# Side-chain replacements in a nanobody against a Zoogloeaceae nuclease

The surface covered by the nanobody lay along one helix of the target, an SNase domain nuclease from Zoogloeaceae, and spread onto a second helix and nearby strands and loops. It combined nonpolar side chains with several arginines and acidic residues.

Target sequence: MTGYAAAALFTLGSLQTSSAYELTGRIISIADGDTVTLLDANLQQHKIRLSGIDAPERRQPFGNRSRLHLGALVFGRQVTADCPKTDRYNRAVCRLEVDGVDANLAQIEAGMAWHYKDYAREQRAPDRRRYAQAEDEARQSRRGLWADRAPVAPWDFRKARKNTPR

Starting nanobody: QVQLVESGGGLVQPRGSLRLSCAASGFIFGIRYMSWYRQAPGKEREMVSTISIKTGRTNYSDSVKGRFTISRDNAKNTVYLHMNSLKPEDTAVYYCNAAVKYDFPWGQGTQVTVSS

Co-folded model of the target and the binder:
Amino acid sequence: MTGYAAAALFTLGSLQTSSAYELTGRIISIADGDTVTLLDANLQQHKIRLSGIDAPERRQPFGNRSRLHLGALVFGRQVTADCPKTDRYNRAVCRLEVDGVDANLAQIEAGMAWHYKDYAREQRAPDRRRYAQAEDEARQSRRGLWADRAPVAPWDFRKARKNTPR
Amino acid sequence: QVQLVESGGGLVQPRGSLRLSCAASGFIFGIRYMSWYRQAPGKEREMVSTISIKTGRTNYSDSVKGRFTISRDNAKNTVYLHMNSLKPEDTAVYYCNAAVKYDFPWGQGTQVTVSS
């Protein structure tokens, strides 16, 4: 049973994989309109992917504006991240909150990101509906990227790049 | 909605100082943050500094930390960028920006040139 100092081990593995978690810390970099790095109180860096949204790629129209908009909301600020999971690329998949503002939702509301249906299963149903409604309103009001009548979704843009030699 | 007008740019010698101003007008109640960005020729626009309208907390990029100071005058709805110890690499168009719920307005920009 002192191998049960070891019994704690068993619980070690399962605790890491079984539940949503929260991160708190300061945003120290913005890679694009849906990807940031958080520095926590233990000086550990966490790469965060904003849950439920897909921002235009860096080389895509509105890619840089989406990145700048997210930076204006969160860069250098202490945030709370509600993270339902870690993805296969070891990114925390999170909803960011700063000063009572859901930054993920704010990206959609301003027309700086898409509510991507394939990412919607990461969300609770009320958030899924809120994000869908916000996208519809941004589209109807022609906010941000929706000023283009035929905007290309980031997932389609990524597909087109894969199919292009070099 | 929200209009932003920058001023105070100009030509300055290295190690010199400038103060930029950004006056906000229109529907200002929704402004969450006011920020300074800059863009040098051939480069992407980058954040310089930001200030929270509600809390007054400030943030700076590493490239300007210790040299630049952002401040605001709530009575005038004006944000300032006090730039000290200027270097040639600070040469850029400086833009004021406001983060608002449904919008992300920019000023027209003001040129800062630090002679080498």

Residues are numbered sequentially along each chain, with no antibody numbering scheme. The effects reported here come from predicted structures and computed outcomes, and real binding may differ.

At the start, the binder's framework residues Tyr37, Arg45 and Trp106 gathered around target Leu68, while its Glu44 formed salt bridges with target Arg58 and Arg67. Among the binder's variable loops, CDR1 lay over target Leu73 and Arg77, CDR2 met Gly76, and CDR3 reached both helices. Each step made one replacement in the incumbent, the best design up to that point.

## 1. Tyrosine 33 to leucine

Changing tyrosine 33 to leucine in CDR1 made predicted binding much weaker. The tyrosine had rested against target Leu73 and Arg77 and hydrogen-bonded to Asp99. Leucine, shorter and without a hydroxyl, only grazed target Ala72 and Arg77. Elsewhere, binder Asn59 gained a hydrogen bond to the target's Gly76 backbone, and binder Lys65 came near the similarly charged target Arg26. Nonpolar character alone apparently could not substitute for tyrosine, and the starting design remained the incumbent.

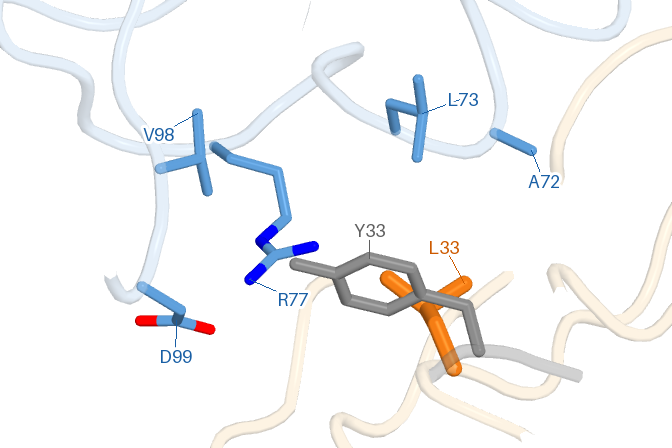
Tyrosine 33 to leucine, with the old side chain in gray, the new one in orange, and target residues including Leu73, Arg77 and Asp99 in blue. Dashes in these pictures mark polar contacts in a single prediction; some don't hold up in repeat predictions, and the text doesn't count them.

## 2. Tyrosine 102 to lysine

In CDR3, tyrosine 102 to lysine gave much weaker predicted binding. The ring had lain against target Glu109, in the second helix, and Arg143, in a loop. Lysine could not be placed reliably, so its contacts offered no explanation. Losing a broad ring and bringing a positive charge toward Arg143 were both possible costs. Tyrosine stayed.

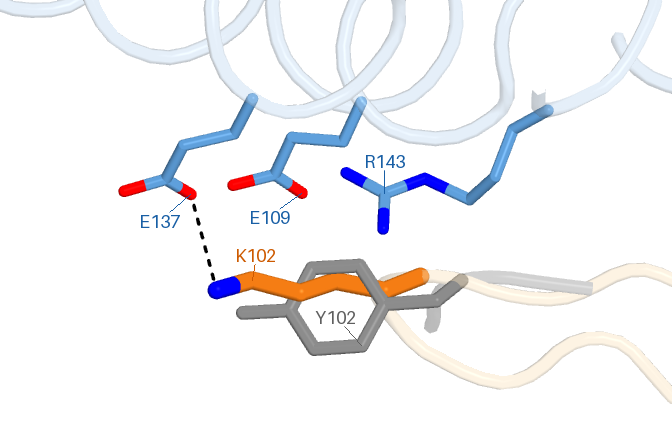
Tyrosine 102 to lysine, beside target Glu109, Glu137 and Arg143.

## 3. Lysine 101 to arginine

With lysine 101 changed to arginine in CDR3, predicted binding was stronger. Lysine had touched target Glu109 without forming a salt bridge, whereas arginine kept the packing and made the bridge. Since both are positive, the advantage probably came from the reach and geometry of arginine's guanidinium group, which pairs well with a carboxylate. Arg101 was carried forward.

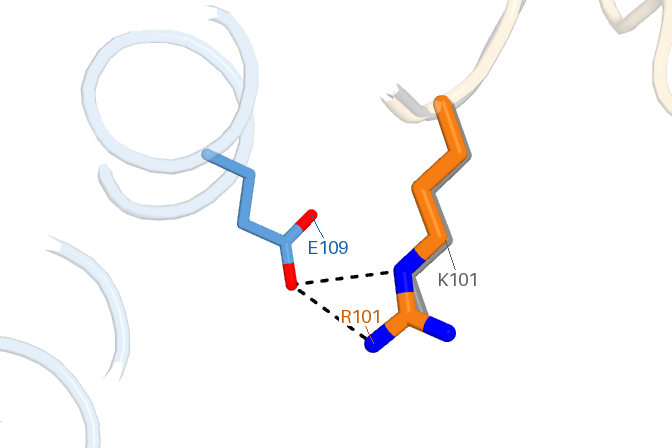
Lysine 101 to arginine, beside target Glu109.

## 4. Tyrosine 33 to asparagine

Tyrosine 33 to asparagine left predicted binding weaker than the incumbent's. Asparagine hydrogen-bonded to target Arg77 and the backbone of Ala72, but gave up the ring's packing on Leu73 and Arg77 and the bond to Asp99. Binder Thr50 also lost its hydrogen bond to target Arg77. The new polar contacts seemed to repay only part of the loss, and the replacement was dropped.

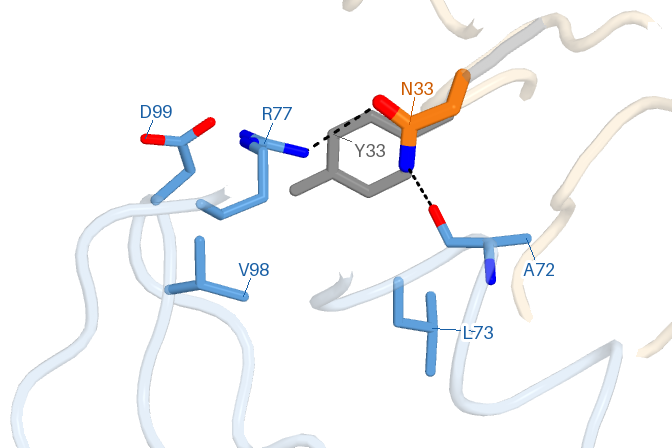
Tyrosine 33 to asparagine, among target Ala72, Leu73, Arg77 and Asp99.

## 5. Phenylalanine 29 to proline

After phenylalanine 29 to proline in CDR1, predicted binding was essentially unchanged. Neither residue made a lasting contact with the target. Proline restricts the backbone, but the loop appeared to tolerate that at this position. The incumbent kept its phenylalanine.

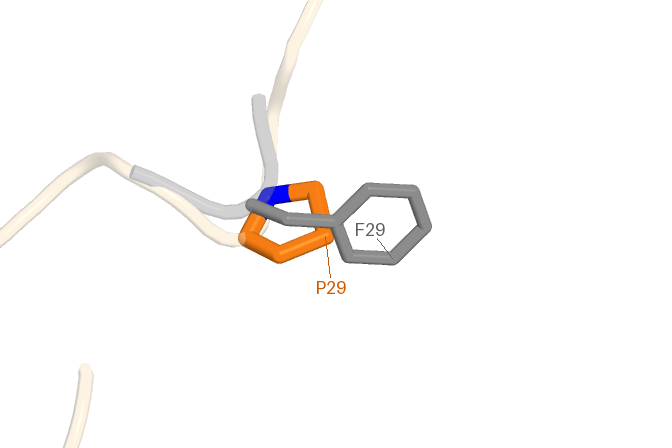
Phenylalanine 29 to proline, with no target residue near enough to be drawn.

## 6. Phenylalanine 104 to leucine

The CDR3 replacement phenylalanine 104 to leucine produced far weaker predicted binding. Phenylalanine had contacted target Leu68, His69 and Ala72 on the first helix and Met112 in a loop, while its backbone hydrogen-bonded to target Arg65. The leucine's position was too uncertain to interpret, although a smaller, branched side chain plausibly covered this patch less well than a flat ring. The incumbent stood.

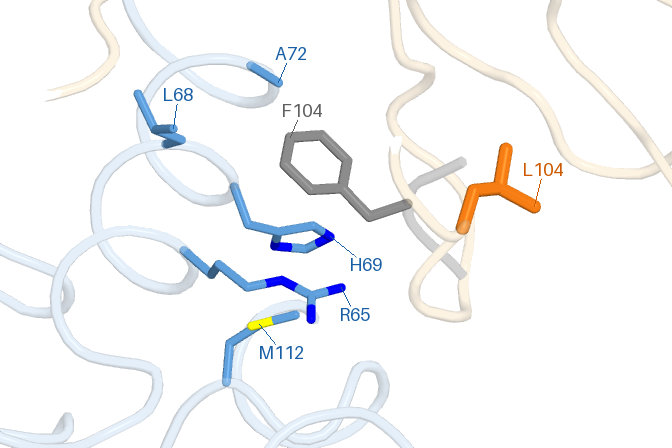
Phenylalanine 104 to leucine, among target Arg65, Leu68, His69, Ala72 and Met112.

## 7. Alanine 99 to valine

Alanine 99 to valine, near the beginning of CDR3, strengthened predicted binding. Alanine's methyl had scarcely reached target Ala72 and Leu73, and valine packed against both. Binder Met47 also gained contact with target Ala72, while binder Arg57 lost a salt bridge to target Asp99. Filling the nonpolar gap beside the helix seemed to outweigh that loss, and Val99 entered the incumbent.

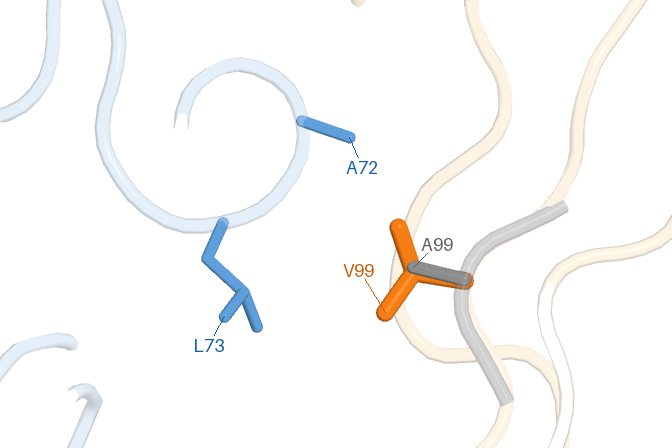
Alanine 99 to valine, beside target Ala72 and Leu73.

## 8. Tyrosine 102 to phenylalanine

When tyrosine 102 was changed to phenylalanine, predicted binding stayed about level. Phenylalanine lay against target Glu109 and Arg143 as tyrosine had. Together with the lysine result, this suggested that the ring did the work and the hydroxyl was dispensable. Tyrosine was retained.

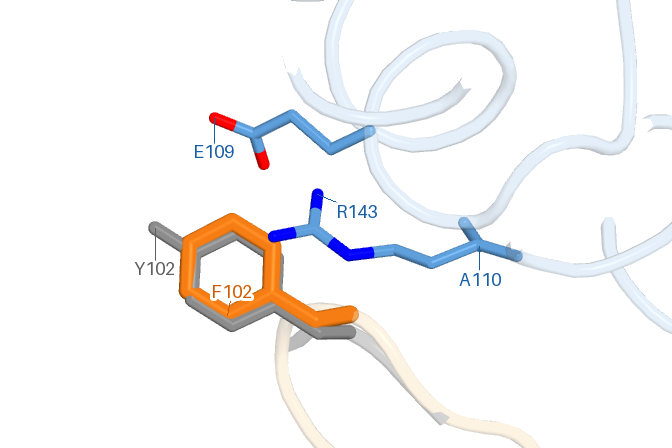
Tyrosine 102 to phenylalanine, beside target Glu109, Ala110 and Arg143.

## 9. Tyrosine 33 to glutamate

For tyrosine 33 to glutamate, the prediction was much weaker binding. Glutamate formed a salt bridge with target Arg77, but the ring's packing and the hydrogen bond to target Asp99 disappeared. Binder Arg32 lost its packing on target Val101, binder Met47 its contact with target Ala72, and binder Thr50 its hydrogen bond to target Arg77. A charge pair apparently could not compensate, and a carboxylate near the acidic Asp99 may have added a penalty. The replacement was discarded.

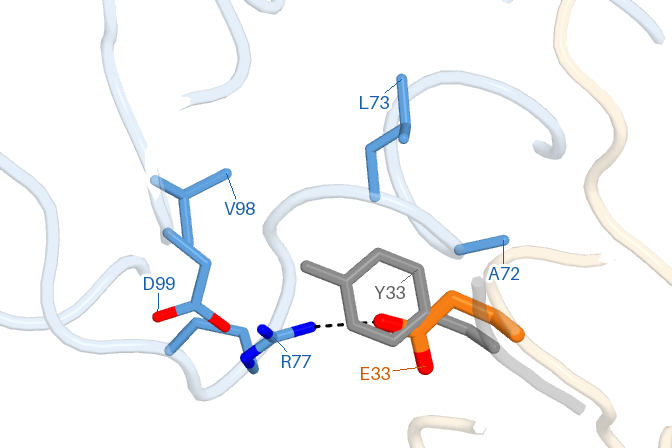
Tyrosine 33 to glutamate, among target Leu73, Arg77, Val98 and Asp99.

## 10. Valine 99 to isoleucine

Valine 99 to isoleucine made no appreciable difference to predicted binding. Isoleucine preserved the packing on target Ala72 and Leu73, and with its extra carbon also reached His69. The site seemed to have room for either, with valine already supplying most of the benefit. The incumbent kept Val99.

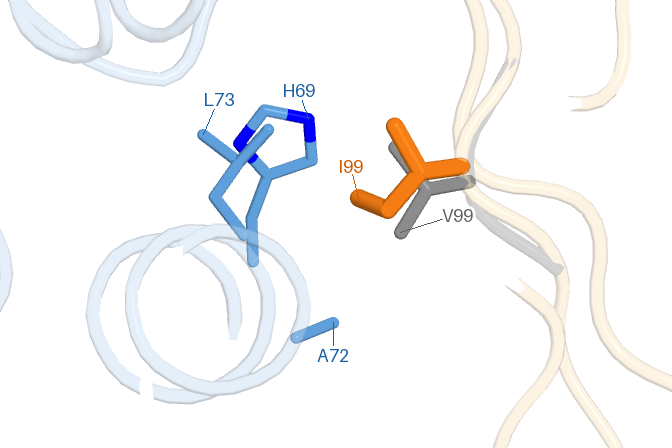
Valine 99 to isoleucine, beside target His69, Ala72 and Leu73.

## 11. Phenylalanine 104 to valine

Changing phenylalanine 104 to valine weakened predicted binding sharply. In this incumbent, phenylalanine touched target Arg65, Leu68, His69, Ala72 and Met112, of which valine reached only His69 and Ala72. The backbone of binder Tyr102 gained a hydrogen bond to target His69. However, binder Tyr37 lost its bond to the target's Leu68 backbone, and binder Met47 and Arg101 lost packing on target Ala72 and Glu109, respectively. The ring may therefore have helped seat its neighbours, and it stayed in the incumbent.

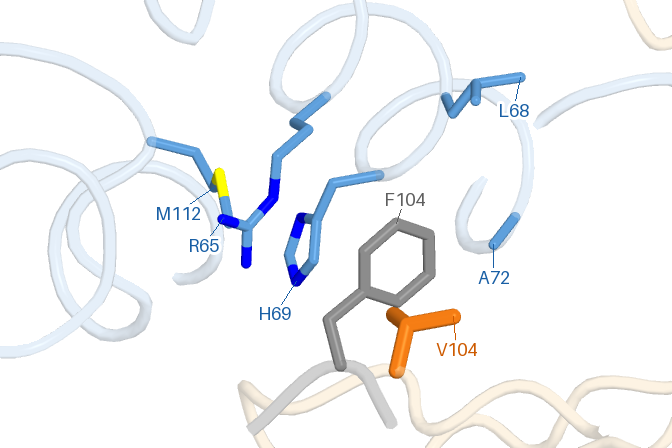
Phenylalanine 104 to valine, among target Arg65, Leu68, His69, Ala72 and Met112.

## 12. Phenylalanine 104 to threonine

With phenylalanine 104 changed to threonine, predicted binding was much weaker. Threonine resembles valine in shape and likewise reached only target His69 and Ala72. Binder Tyr37, Met47 and Arg101 lost the same contacts as in the previous step, though binder Asn59 gained a hydrogen bond to the target's Gly76 backbone. A hydroxyl seemed no remedy for short reach, and threonine was not kept.

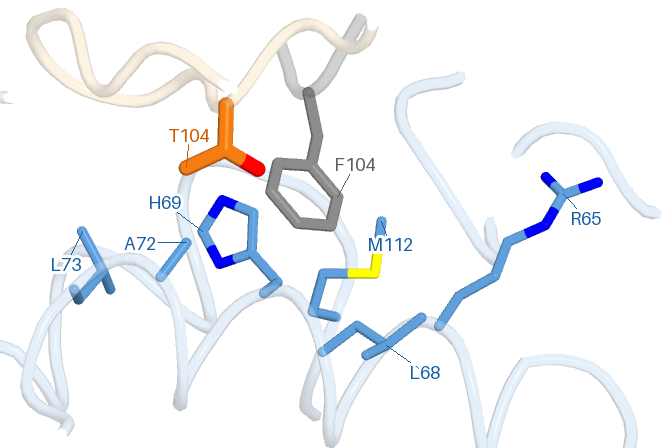
Phenylalanine 104 to threonine, among target Leu68, His69, Ala72, Leu73 and Met112.

## 13. Phenylalanine 104 to glutamine

Phenylalanine 104 to glutamine resulted in weaker predicted binding. Glutamine rested on target His69 and hydrogen-bonded to the backbone of Leu68, leaving much of the ring's patch uncovered. Binder Thr50 gained packing on target Arg77, and binder Met47 lost contact with target Ala72. The amide's reach and hydrogen bond may explain why the loss was smaller than with leucine, valine or threonine. Phenylalanine remained.

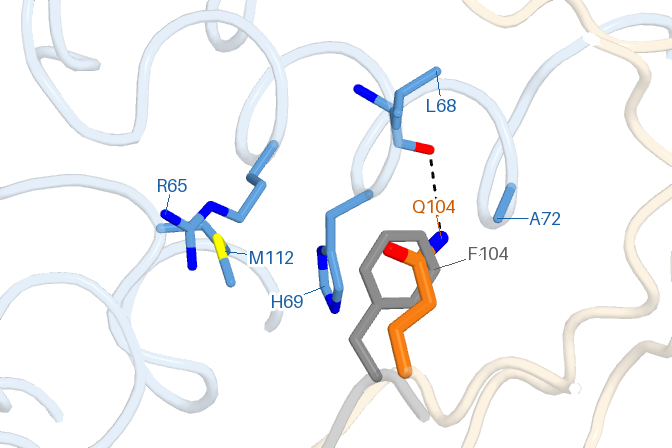
Phenylalanine 104 to glutamine, among target Arg65, Leu68, His69, Ala72 and Met112.

## 14. Asparagine 59 to serine

In CDR2, asparagine 59 to serine gave stronger predicted binding. Asparagine had lain against target Gly76, in a strand. Serine held that contact and added a hydrogen bond to the glycine's backbone, although binder Met47 lost its packing on target Ala72. Glycine leaves its backbone accessible, and a short hydroxyl side chain probably suited that distance better than asparagine, which had made the bond only in some variants. Ser59 was carried forward.

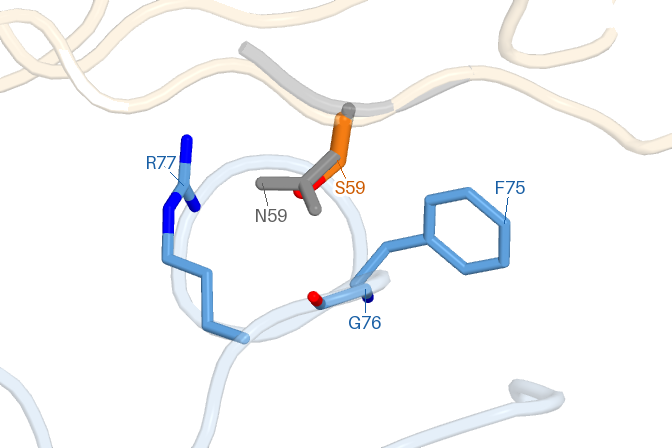
Asparagine 59 to serine, beside target Phe75, Gly76 and Arg77.

## 15. Threonine 50 to valine

Threonine 50 to valine, also in CDR2, made predicted binding weaker. Threonine had packed against target Arg77 and hydrogen-bonded to it, whereas valine merely brushed Arg77 and Ala72. The hydrogen bond from binder Ser59 moved from the backbone of target Gly76 to that of Phe75. Binder Tyr37 lost a bond to the target's Ala72 backbone, and binder Met47 gained contact with target Gly71. Because threonine and valine are similar in size, the missing hydroxyl was the likely cause. Threonine stayed.

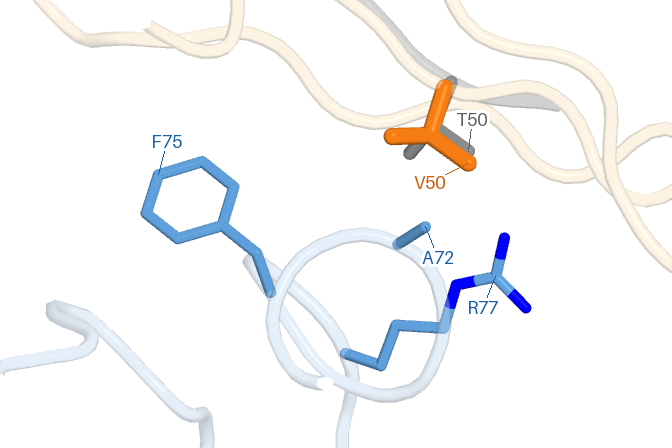
Threonine 50 to valine, beside target Ala72, Phe75 and Arg77.

## 16. Serine 59 to glycine

After serine 59 to glycine, predicted binding was weaker. Serine's packing and hydrogen bond at target Gly76 gave way to a faint contact. This suggested that serine had helped through its hydroxyl and not simply by being small, though glycine's flexibility may also have mattered. The incumbent kept Ser59.

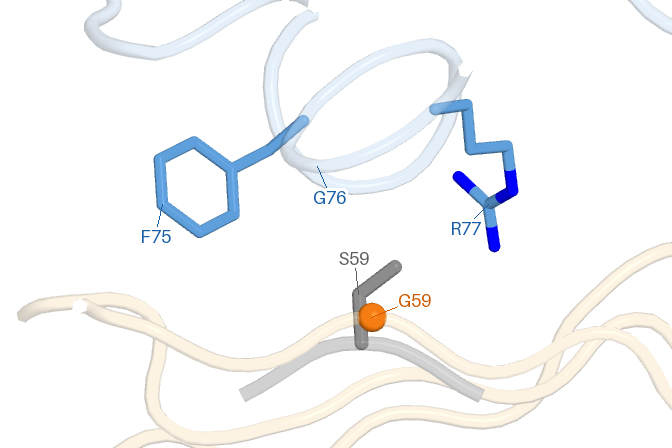
Serine 59 to glycine, beside target Phe75, Gly76 and Arg77.

## The final design and what the target favored

The best design was the incumbent from step 14, combining lysine 101 to arginine, alanine 99 to valine and asparagine 59 to serine. Its predicted binding was much stronger than that of the starting nanobody, and its interface was modelled with confidence.

Final nanobody: QVQLVESGGGLVQPRGSLRLSCAASGFIFGIRYMSWYRQAPGKEREMVSTISIKTGRTSYSDSVKGRFTISRDNAKNTVYLHMNSLKPEDTAVYYCNAVVRYDFPWGQGTQVTVSS

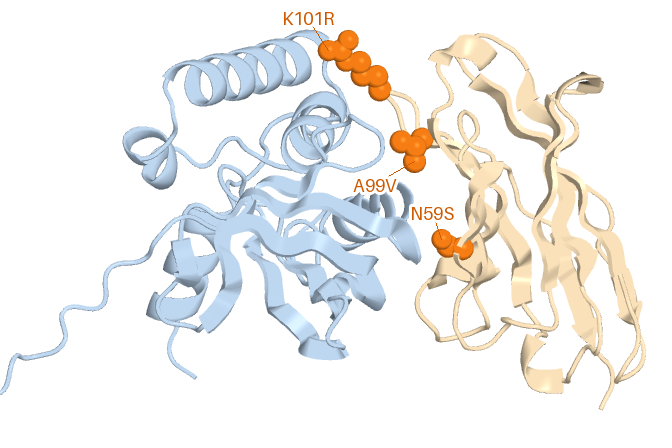
The final complex, with the target in pale blue, the binder in pale orange, and side chains that differ from the start as orange spheres.

The predictions favored aromatic side chains at binder positions 33, 102 and 104. Phe104 spanned the target's first helix and Met112, and every smaller substitute tried fared worse. Tyr33 combined packing on target Leu73 and Arg77 with a hydrogen bond to Asp99, which leucine, asparagine and glutamate did not match. At position 102, either tyrosine or phenylalanine served against target Glu109 and Arg143, while lysine did not.

Around these rings, the predictions favored valine or isoleucine at binder position 99 against target Ala72 and Leu73, and arginine at binder position 101 to pair with target Glu109. Small hydroxyl side chains suited the target's strand, with binder Thr50 at Arg77 and binder Ser59 at Gly76. The framework contacts with target Leu68, Arg58 and Arg67 persisted but were never tested by replacement. For predicted binding, the changes to avoid were removing an interface ring, even in exchange for a new hydrogen bond or salt bridge, and removing the hydroxyls that faced the strand.